# Side-chain swaps in a minibinder against a Catellatospora GGDEF domain-containing protein

The target was a GGDEF domain-containing protein from Catellatospora, and the sequence used may be just one domain of it. The site combined an exposed strand edge, a proline-rich loop, an acidic patch and a hydrophobic surface around a tryptophan.

Target sequence: MWSAALVSISVDVFLRNDSGNLVILTTPPDESDLVGHDDTRHTLWGSPAVRALGATVVVGLSIGDVWVDFVALDDLVNDCELILKHLADVAAASGRGEDYIRFRIGNLRAATERARAHRAGVVIWAGHGDLVYAARPAGDADPTAA

Starting minibinder, 76 residues: MKLSEAQKRALATVAEKLRFYARSLRLFPDGLTIVAPYKPPGAGSSAPPEEITITVPADELRAVADRIEELLRRQQ

Predicted structure:
């Protein structure tokens, strides 16, 4: 029996076409878009432990959905590497197992590889709506901000 | 119309994503395009996946999701 759906965070690849319309490239069937249960916004990605590592992109998930432009993909990859380097401590602090975190880091990295292939960005989201955190170089307008 | 199982799964994904994106409609004032890859049965691991592409106006995201779900119900 299916129960009420748990809210889950996913990662998608995005770009804009020549008309300026948003294009979402969804995850291929042999890959996963899972980033975690919604509570991991606070217990993992935006947690004090991850912030203390110096992560700058994934921590935005505690504020809202995170849009990462092509030029900022390396910053997201750096966050993933920081977490993997300190995985045991991050797992202990979050209450999630190391394999749980490692799998989702892998999904984020796979999405960045697909995004690079299309000169695209990634969006990490659950559709909560109102707050958008954008990781991009200073000086460019965020196309998803008001 | 008869769809493969891989096509049905890709369309189900599109419908789910359209409902998800409709919750953030203010971020997509001109609508959006969804490209959903699927692997046909028997395709080799190195073969490029096939794709379903759907372009949806901003005010039709849920309506298109409804139509896709109805189509999928009729496949059975």
């Amino acid at each position: 029996m299916w129960s009420a759906a748990l809210v889950s965070i996913s990662v998608d690849v995005f770009l804009r076409n020549d008309s300026g319309n948003l294009v979402i490239l969804t995850t291929p069937p042999d890959e996963s878009d899972l980033v975690g249960h919604d509570d991991t916004r606070h217990t993992l990605w935006g947690s004090p432990a991850v912030r203390a590592l110096g992560a700058t992109v994934v921590v935005g998930l505690s504020i809202g959905d995170v849009w990462v432009d092509f030029v900022a993909l390396d910053d997201l990859v750096n966050d993933c590497e920081l977490i993997l380097k300190h995985l045991a401590d991050v797992a202990a602090a979050s209450g999630r197992g190391e394999d749980y975190i490692r799998f989702r880091i892998g999904n984020l990295r796979a999405a960045t590889e697909r995004a690079r292939a299309h000169r695209a960005g990634v969006v990490i989201w659950a559709g909560h709506g109102d707050l958008v955190y954008a990781a991009r170089p200073a000086g460019d307008a965020d196309p998803t901000a008001a | 119309m008869k769809l493969s199982e891989a096509q049905k799964r890709a369309l189900a994904t599109v419908a789910e994503k359209l409902r998800f994106y409709a919750r953030s409609l203010r971020l997509f004032p001109d609508g959006l395009t969804i490209v959903a890859p699927y692997k046909p049965p028997g395709a080799g691991s190195s073969a490029p996946p096939e794709e379903i592409t759907i372009t949806v106006p901003a005010d039709e995201l849920r309506a298109v999701a409804d139509r896709i779900e109805e189509l999928l119900r009729r496949q059975q």

Every structure and binding effect here was computed, and none was measured.

In the starting model, the binder's first strand paired with the target's strand edge, with binder Thr33 and Val35 making backbone hydrogen bonds to target Leu22, Ile24 and Thr26. On the binder's first helix, Lys17 formed salt bridges with target Asp12 and Asp33, while Phe20 and Tyr21 lay against target Trp125.

Each mutant was made from the template, meaning the best design up to that point. All swaps were in the binder.

## T13S

T13S left predicted affinity about where it was, and the starting design remained the template. Neither threonine nor serine at this first-helix position held a steady contact with the target, so the lost methyl group probably mattered little. Elsewhere, binder Arg23 picked up target Gly127, and binder Pro37 let go of target Thr27.

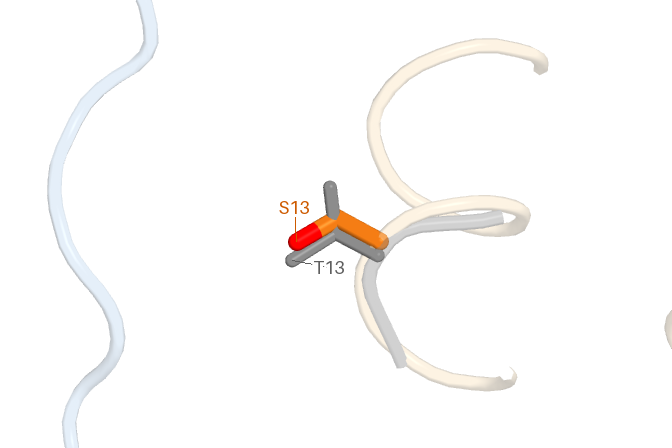
T13S, with no target residue near enough to draw; close-ups show the old side chain in gray, the new one in orange and target residues in blue. These views use one predicted model apiece and draw its polar contacts as dashes; the description keeps to bonds found in a majority of the models.

## F20L/R23H/P37M

The F20L/R23H/P37M mutant came out far behind in the prediction. On the helix, Leu20 kept target Trp125 and Ala126 but lost Gly127, and His23 rested on Gly127 without arginine's hydrogen bond to the Ala126 backbone. On the strand, Pro37 had lain along target Thr26 through Pro29, whereas Met37 reached only Pro28. The pose also shifted. Both the lost hydrogen bond and the reduced packing could have contributed, but their effects could not be separated.

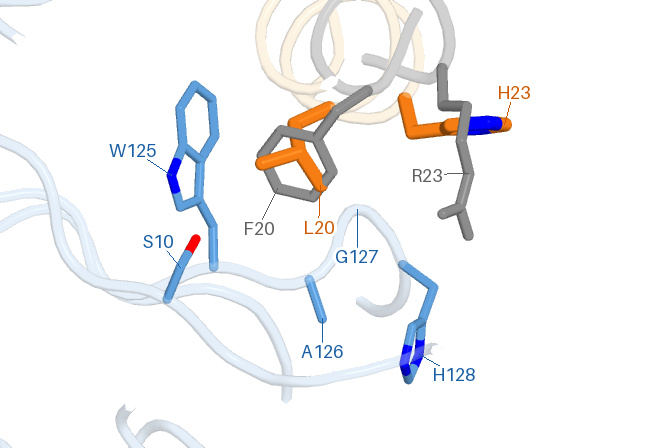
F20L and R23H, with target Ser10, Trp125, Ala126, Gly127 and His128.

## S24A

Predicted affinity fell with S24A. Ser24, in the loop after the binder's first helix, had only grazed target Gly127. Alanine made no lasting contact, and the binder moved on the target. Such a faint contact hardly explained the loss, though the hydroxyl may have helped shape the end of the helix.

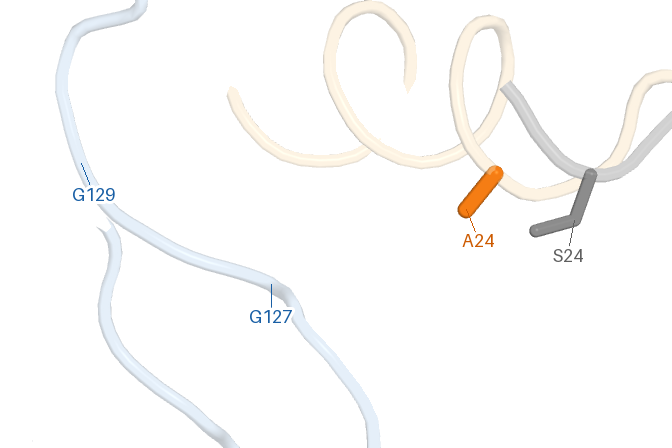
S24A, with target Gly127 and Gly129.

## Y21M/R26E/V35M

With Y21M/R26E/V35M, predicted affinity fell steeply. In the template, Tyr21 had hydrogen-bonded to target Asp12 and leaned on Ile24 and Trp125. Binder Val35 had sat in the paired strand against target Leu25, while the loop residue Arg26 had no regular partner. The mutant could not be placed reliably on the target, leaving no new contacts to read. Losing the tyrosine was one plausible cause, but all three swaps arrived together.

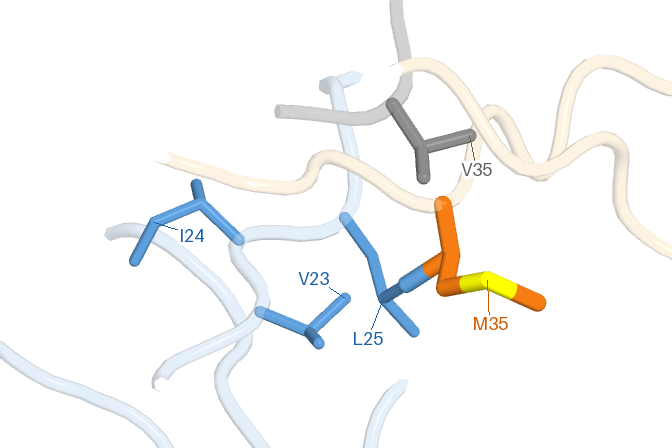
V35M, with target Val23, Ile24 and Leu25.

## K17F

K17F put the design far behind in the prediction. The lysine had reached from the helix to hydrogen-bond with target Ser10 and pair with Asp12 and Asp33. With phenylalanine, no dependable binding mode emerged. A phenyl ring offers neither positive charge nor a hydrogen-bond donor, so the swap probably removed an electrostatic anchor from this acidic patch.

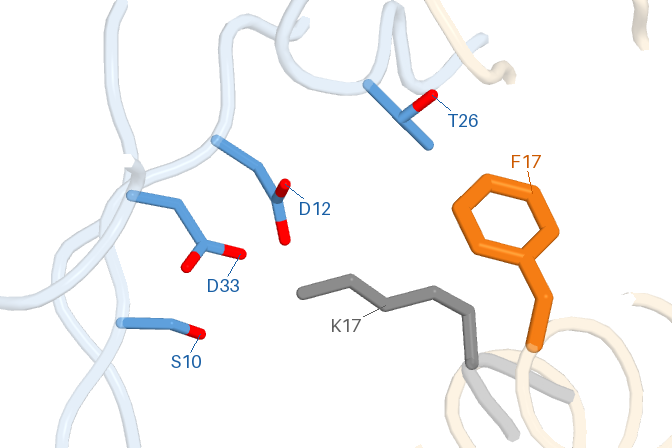
K17F laid onto the earlier design's pose, with target Ser10, Asp12, Thr26 and Asp33.

## F28V

F28V came out ahead in the prediction and became the template. From its loop, Phe28 had touched target Leu22 and Trp125. Valine kept only Leu22, and binder Tyr21 gained a contact with that same leucine. The smaller side chain may have let the tyrosine settle better on the hydrophobic surface, a reminder that a residue can lose a contact while the design improves.

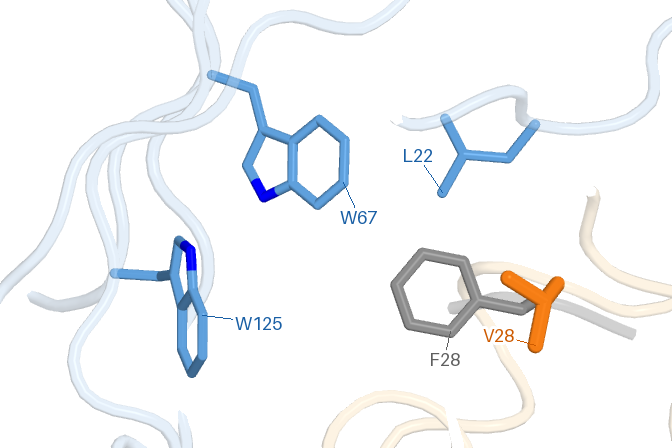
F28V, with target Leu22, Trp67 and Trp125.

## F20I

F20I drew level with the template in the prediction and was not kept. Isoleucine sat against target Trp125 just as phenylalanine had, although binder Tyr21 lost a contact with target Trp67. Hydrophobic bulk seemed sufficient at this helix position, with no need for an aromatic ring.

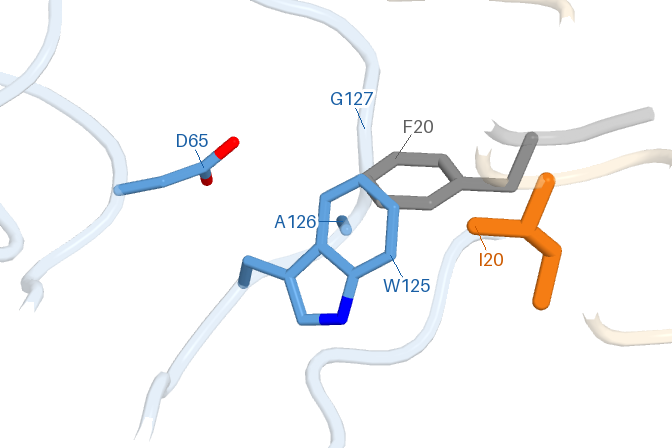
F20I, with target Asp65, Trp125, Ala126 and Gly127.

## P49Y

Predicted affinity rose with P49Y, which joined F28V in the template. Pro49, in a binder loop, had made no sustained contact with the target. Tyrosine lay against target Pro28 and Pro29 and hydrogen-bonded to target Asp30. Aromatic rings sit well against proline rings, and a phenolic hydroxyl suits a carboxylate, so the gain most likely came from extending the interface along this target loop.

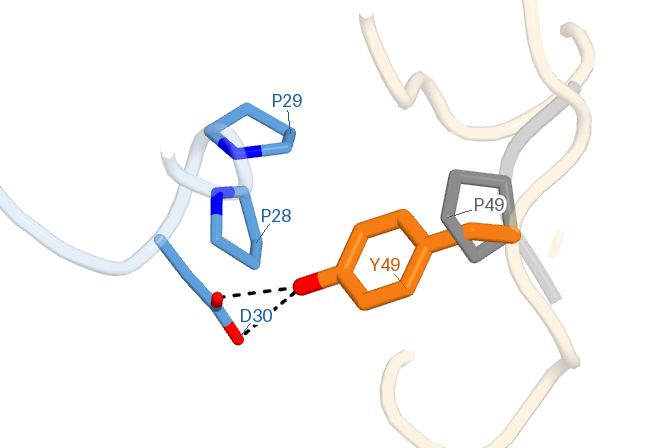
P49Y, with target Pro28, Pro29 and Asp30.

## V35I

V35I made no real difference to predicted affinity, so valine stayed. Isoleucine preserved the backbone hydrogen bonds to target Ile24 and Thr26 and the packing against Leu25, and it also reached target Val23. Binder Leu32 gained target Ile24 as well. The added contacts brought no clear benefit, perhaps because the unchanged backbone pairing did most of the work here.

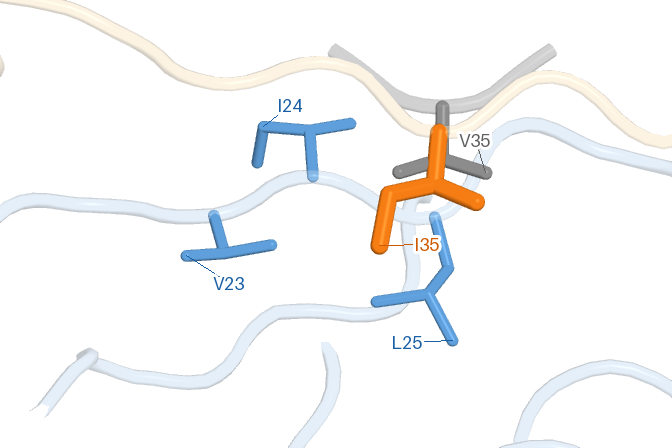
V35I, with target Val23, Ile24 and Leu25.

## D30A

The prediction for D30A was about even, and the template stood. The binder's loop residue Asp30 had brushed target Asn21, and alanine brushed both Ser19 and Asn21. Next door, binder Gly31 gained hydrogen bonds from its backbone to target Asn21 and to the backbone of Leu22. Those bonds may have done little more than replace bonds to water.

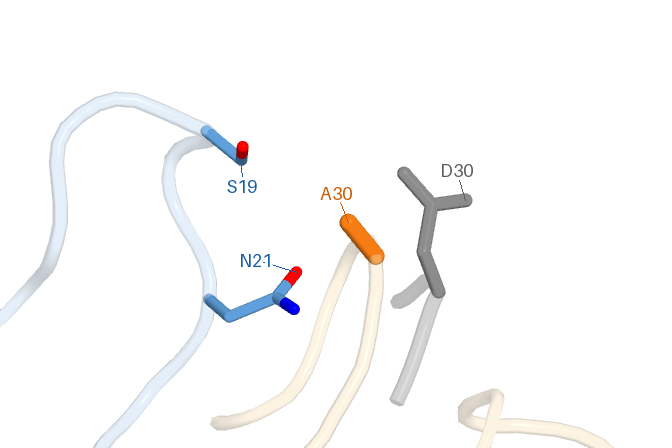
D30A, with target Ser19 and Asn21.

## Y38W

Predicted affinity held steady with Y38W, and the swap was dropped. Tyr38, on the binder's first strand, had only skimmed target Pro29, and tryptophan found no stable partner. The position appeared too peripheral for a larger ring to help.

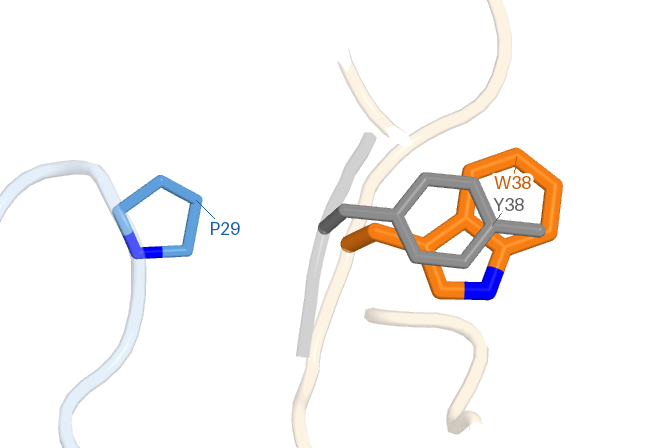
Y38W, with target Pro29.

## Y21H

Y21H came out behind in the prediction. In this template, Tyr21 hydrogen-bonded to target Asp12 and Trp125 and nestled among Leu22, Ile24 and Trp125. Histidine lost the hydrogen bonds and made only glancing contact with Leu22 and Ile24. Its smaller, more polar ring probably could neither cover the hydrophobic surface nor reach the tyrosine's polar partners.

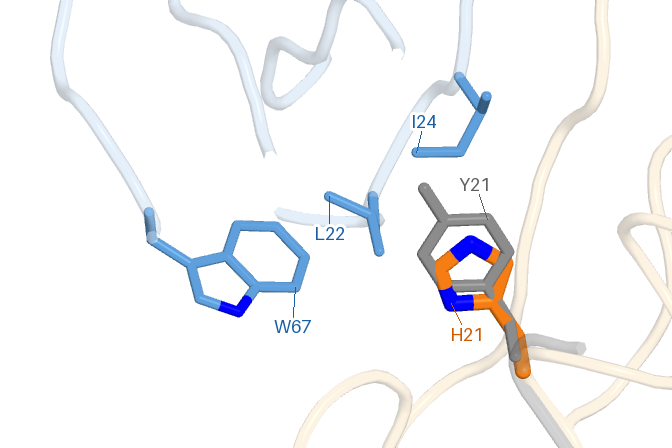
Y21H, with the old binder laid onto the new pose and target Leu22, Ile24 and Trp67 drawn.

## A36E

A36E lowered predicted affinity. Ala36, on the binder's strand, had been in light contact with target Thr26. Glutamate formed a hydrogen bond to that threonine, and binder Pro37 gained a contact with it too. On the helix, however, Thr13 lost its packing against target Thr26, as did Lys17 against target Asp12. The new bond may have come at the cost of the helix's fit, and extra negative charge may have been unwelcome near an acidic surface.

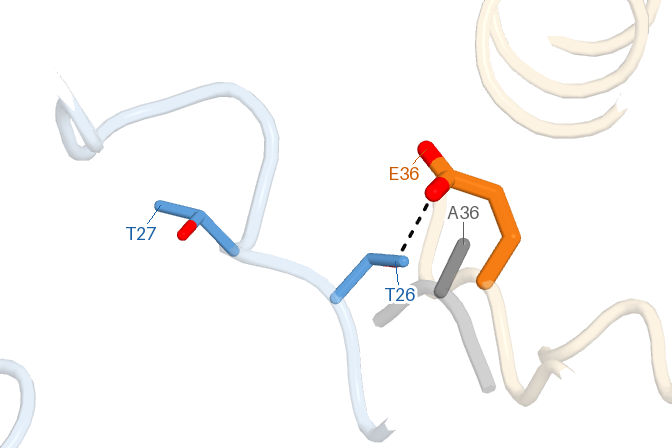
A36E, with target Thr26 and Thr27.

## Y21I

The Y21I mutant finished far behind in the prediction. Isoleucine touched target Trp67 and Trp125 but gave up Leu22, Ile24 and the tyrosine's hydrogen bonds. The binder shifted, and a hydrogen bond gained between its Lys17 and target Ser10 did not compensate. Together with Y21H, this suggested that neither hydrophobicity nor a ring alone could replace tyrosine's combination of reach, flat surface and polar tip.

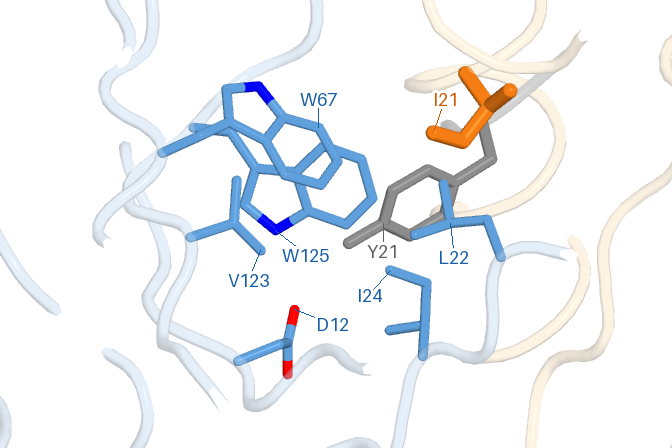
Y21I, with target Asp12, Leu22, Ile24, Trp67, Val123 and Trp125.

## F20I/V28N/D30A

F20I/V28N/D30A came out ahead in the prediction, and all three swaps entered the template. Ile20 kept phenylalanine's contacts with target Trp125 and Ala126. In the binder's loop, Asn28 gave up valine's contact with target Leu22 and just reached Ala146, while Ala30 rested against Ala146 in place of aspartate's faint contact with Asn21.

Elsewhere, binder Lys17 gained a hydrogen bond to target Ser10, and binder Leu32 gained target Ile24. Binder Tyr21 lost Ile24, and binder Leu27 lost target Trp67.

F20I and D30A had each been neutral on earlier templates, which made V28N a tempting explanation. It was never tested alone, though, and the gain may have depended on the combination rearranging the loop.

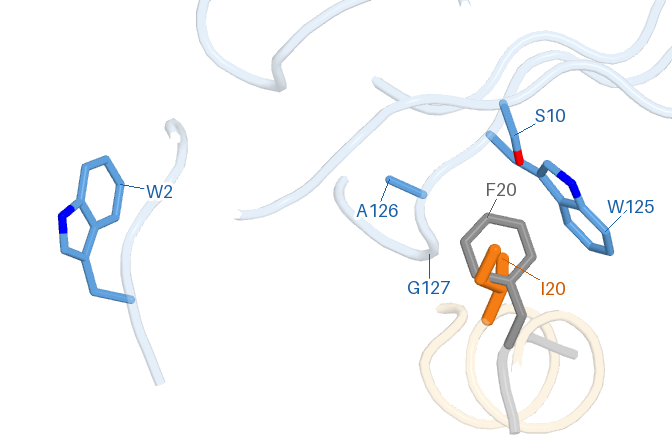
F20I, with target Trp2, Ser10, Trp125, Ala126 and Gly127.

## V35I, repeated

On the updated template, V35I again left predicted affinity essentially unchanged and was not carried forward. As before, isoleucine added target Val23 while keeping Leu25 and the backbone pairing. Either beta-branched residue seemed acceptable, consistent with their shared preference for strands.

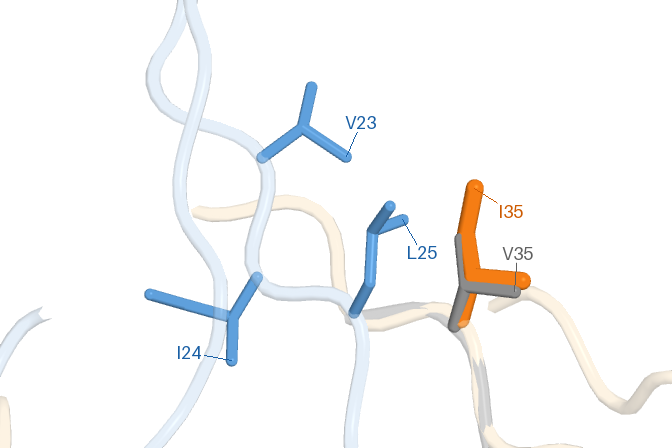
V35I, with target Val23, Ile24 and Leu25.

## R74E

R74E roughly tied with the template in the prediction, so arginine stayed. Neither residue at this second-helix position engaged the target in any lasting way, which probably explained why even a charge reversal was tolerated.

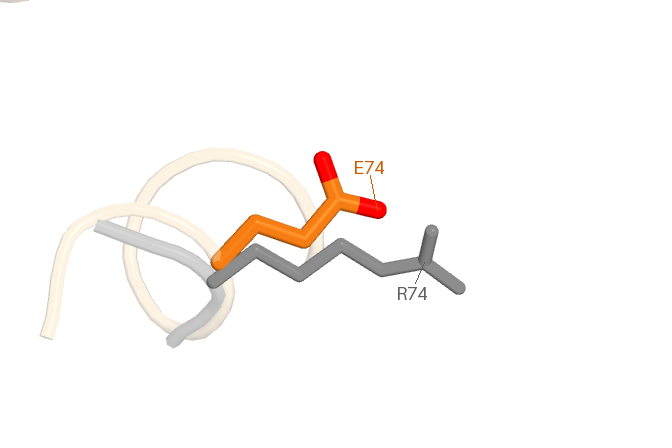
R74E, with no target residue near enough to draw.

## The final design: F20I/F28N/D30A/P49Y

The best design was the F20I/V28N/D30A mutant, which also carried P49Y and had reached Asn28 by way of valine. It came out far ahead of the starting design in the prediction, with a confidently modelled interface.

Final sequence: MKLSEAQKRALATVAEKLRIYARSLRLNPAGLTIVAPYKPPGAGSSAPYEEITITVPADELRAVADRIEELLRRQQ

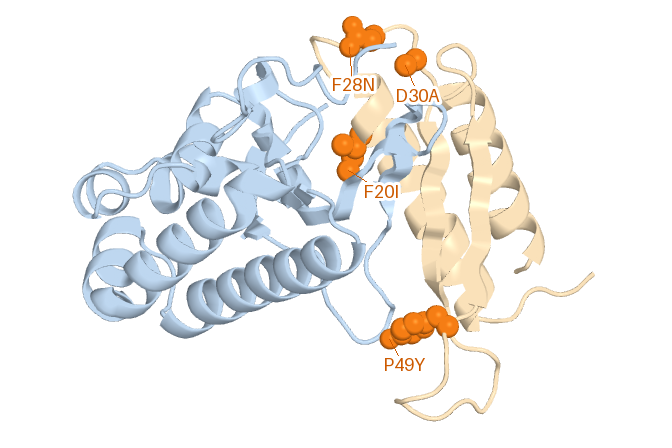
The whole final complex, with the target in pale blue, the binder in pale orange and side chains that differ from the start as orange spheres.

## What this target wanted from a binder

The predictions favored a binder strand paired with target Leu22 through Thr26, using the backbone of binder Thr33 and Val35, with valine or isoleucine at position 35. On the helix, they favored a positively charged Lys17 facing target Asp12 and Asp33, and Tyr21 against target Leu22 and Trp125. Binder position 20 accepted either phenylalanine or isoleucine beside Trp125, and binder Arg23 supplied a hydrogen bond to the backbone of target Ala126.

Around that core, the models favored binder Tyr49 against target Pro28, Pro29 and Asp30, with binder Pro37 also meeting Pro28. They preferred something smaller than phenylalanine at binder position 28: valine, or better still asparagine in company with Ile20 and Ala30.

The swaps to avoid, by these predictions, were phenylalanine at binder position 17, histidine or isoleucine at 21, alanine at 24 and glutamate at 36, along with the combinations F20L/R23H/P37M and Y21M/R26E/V35M.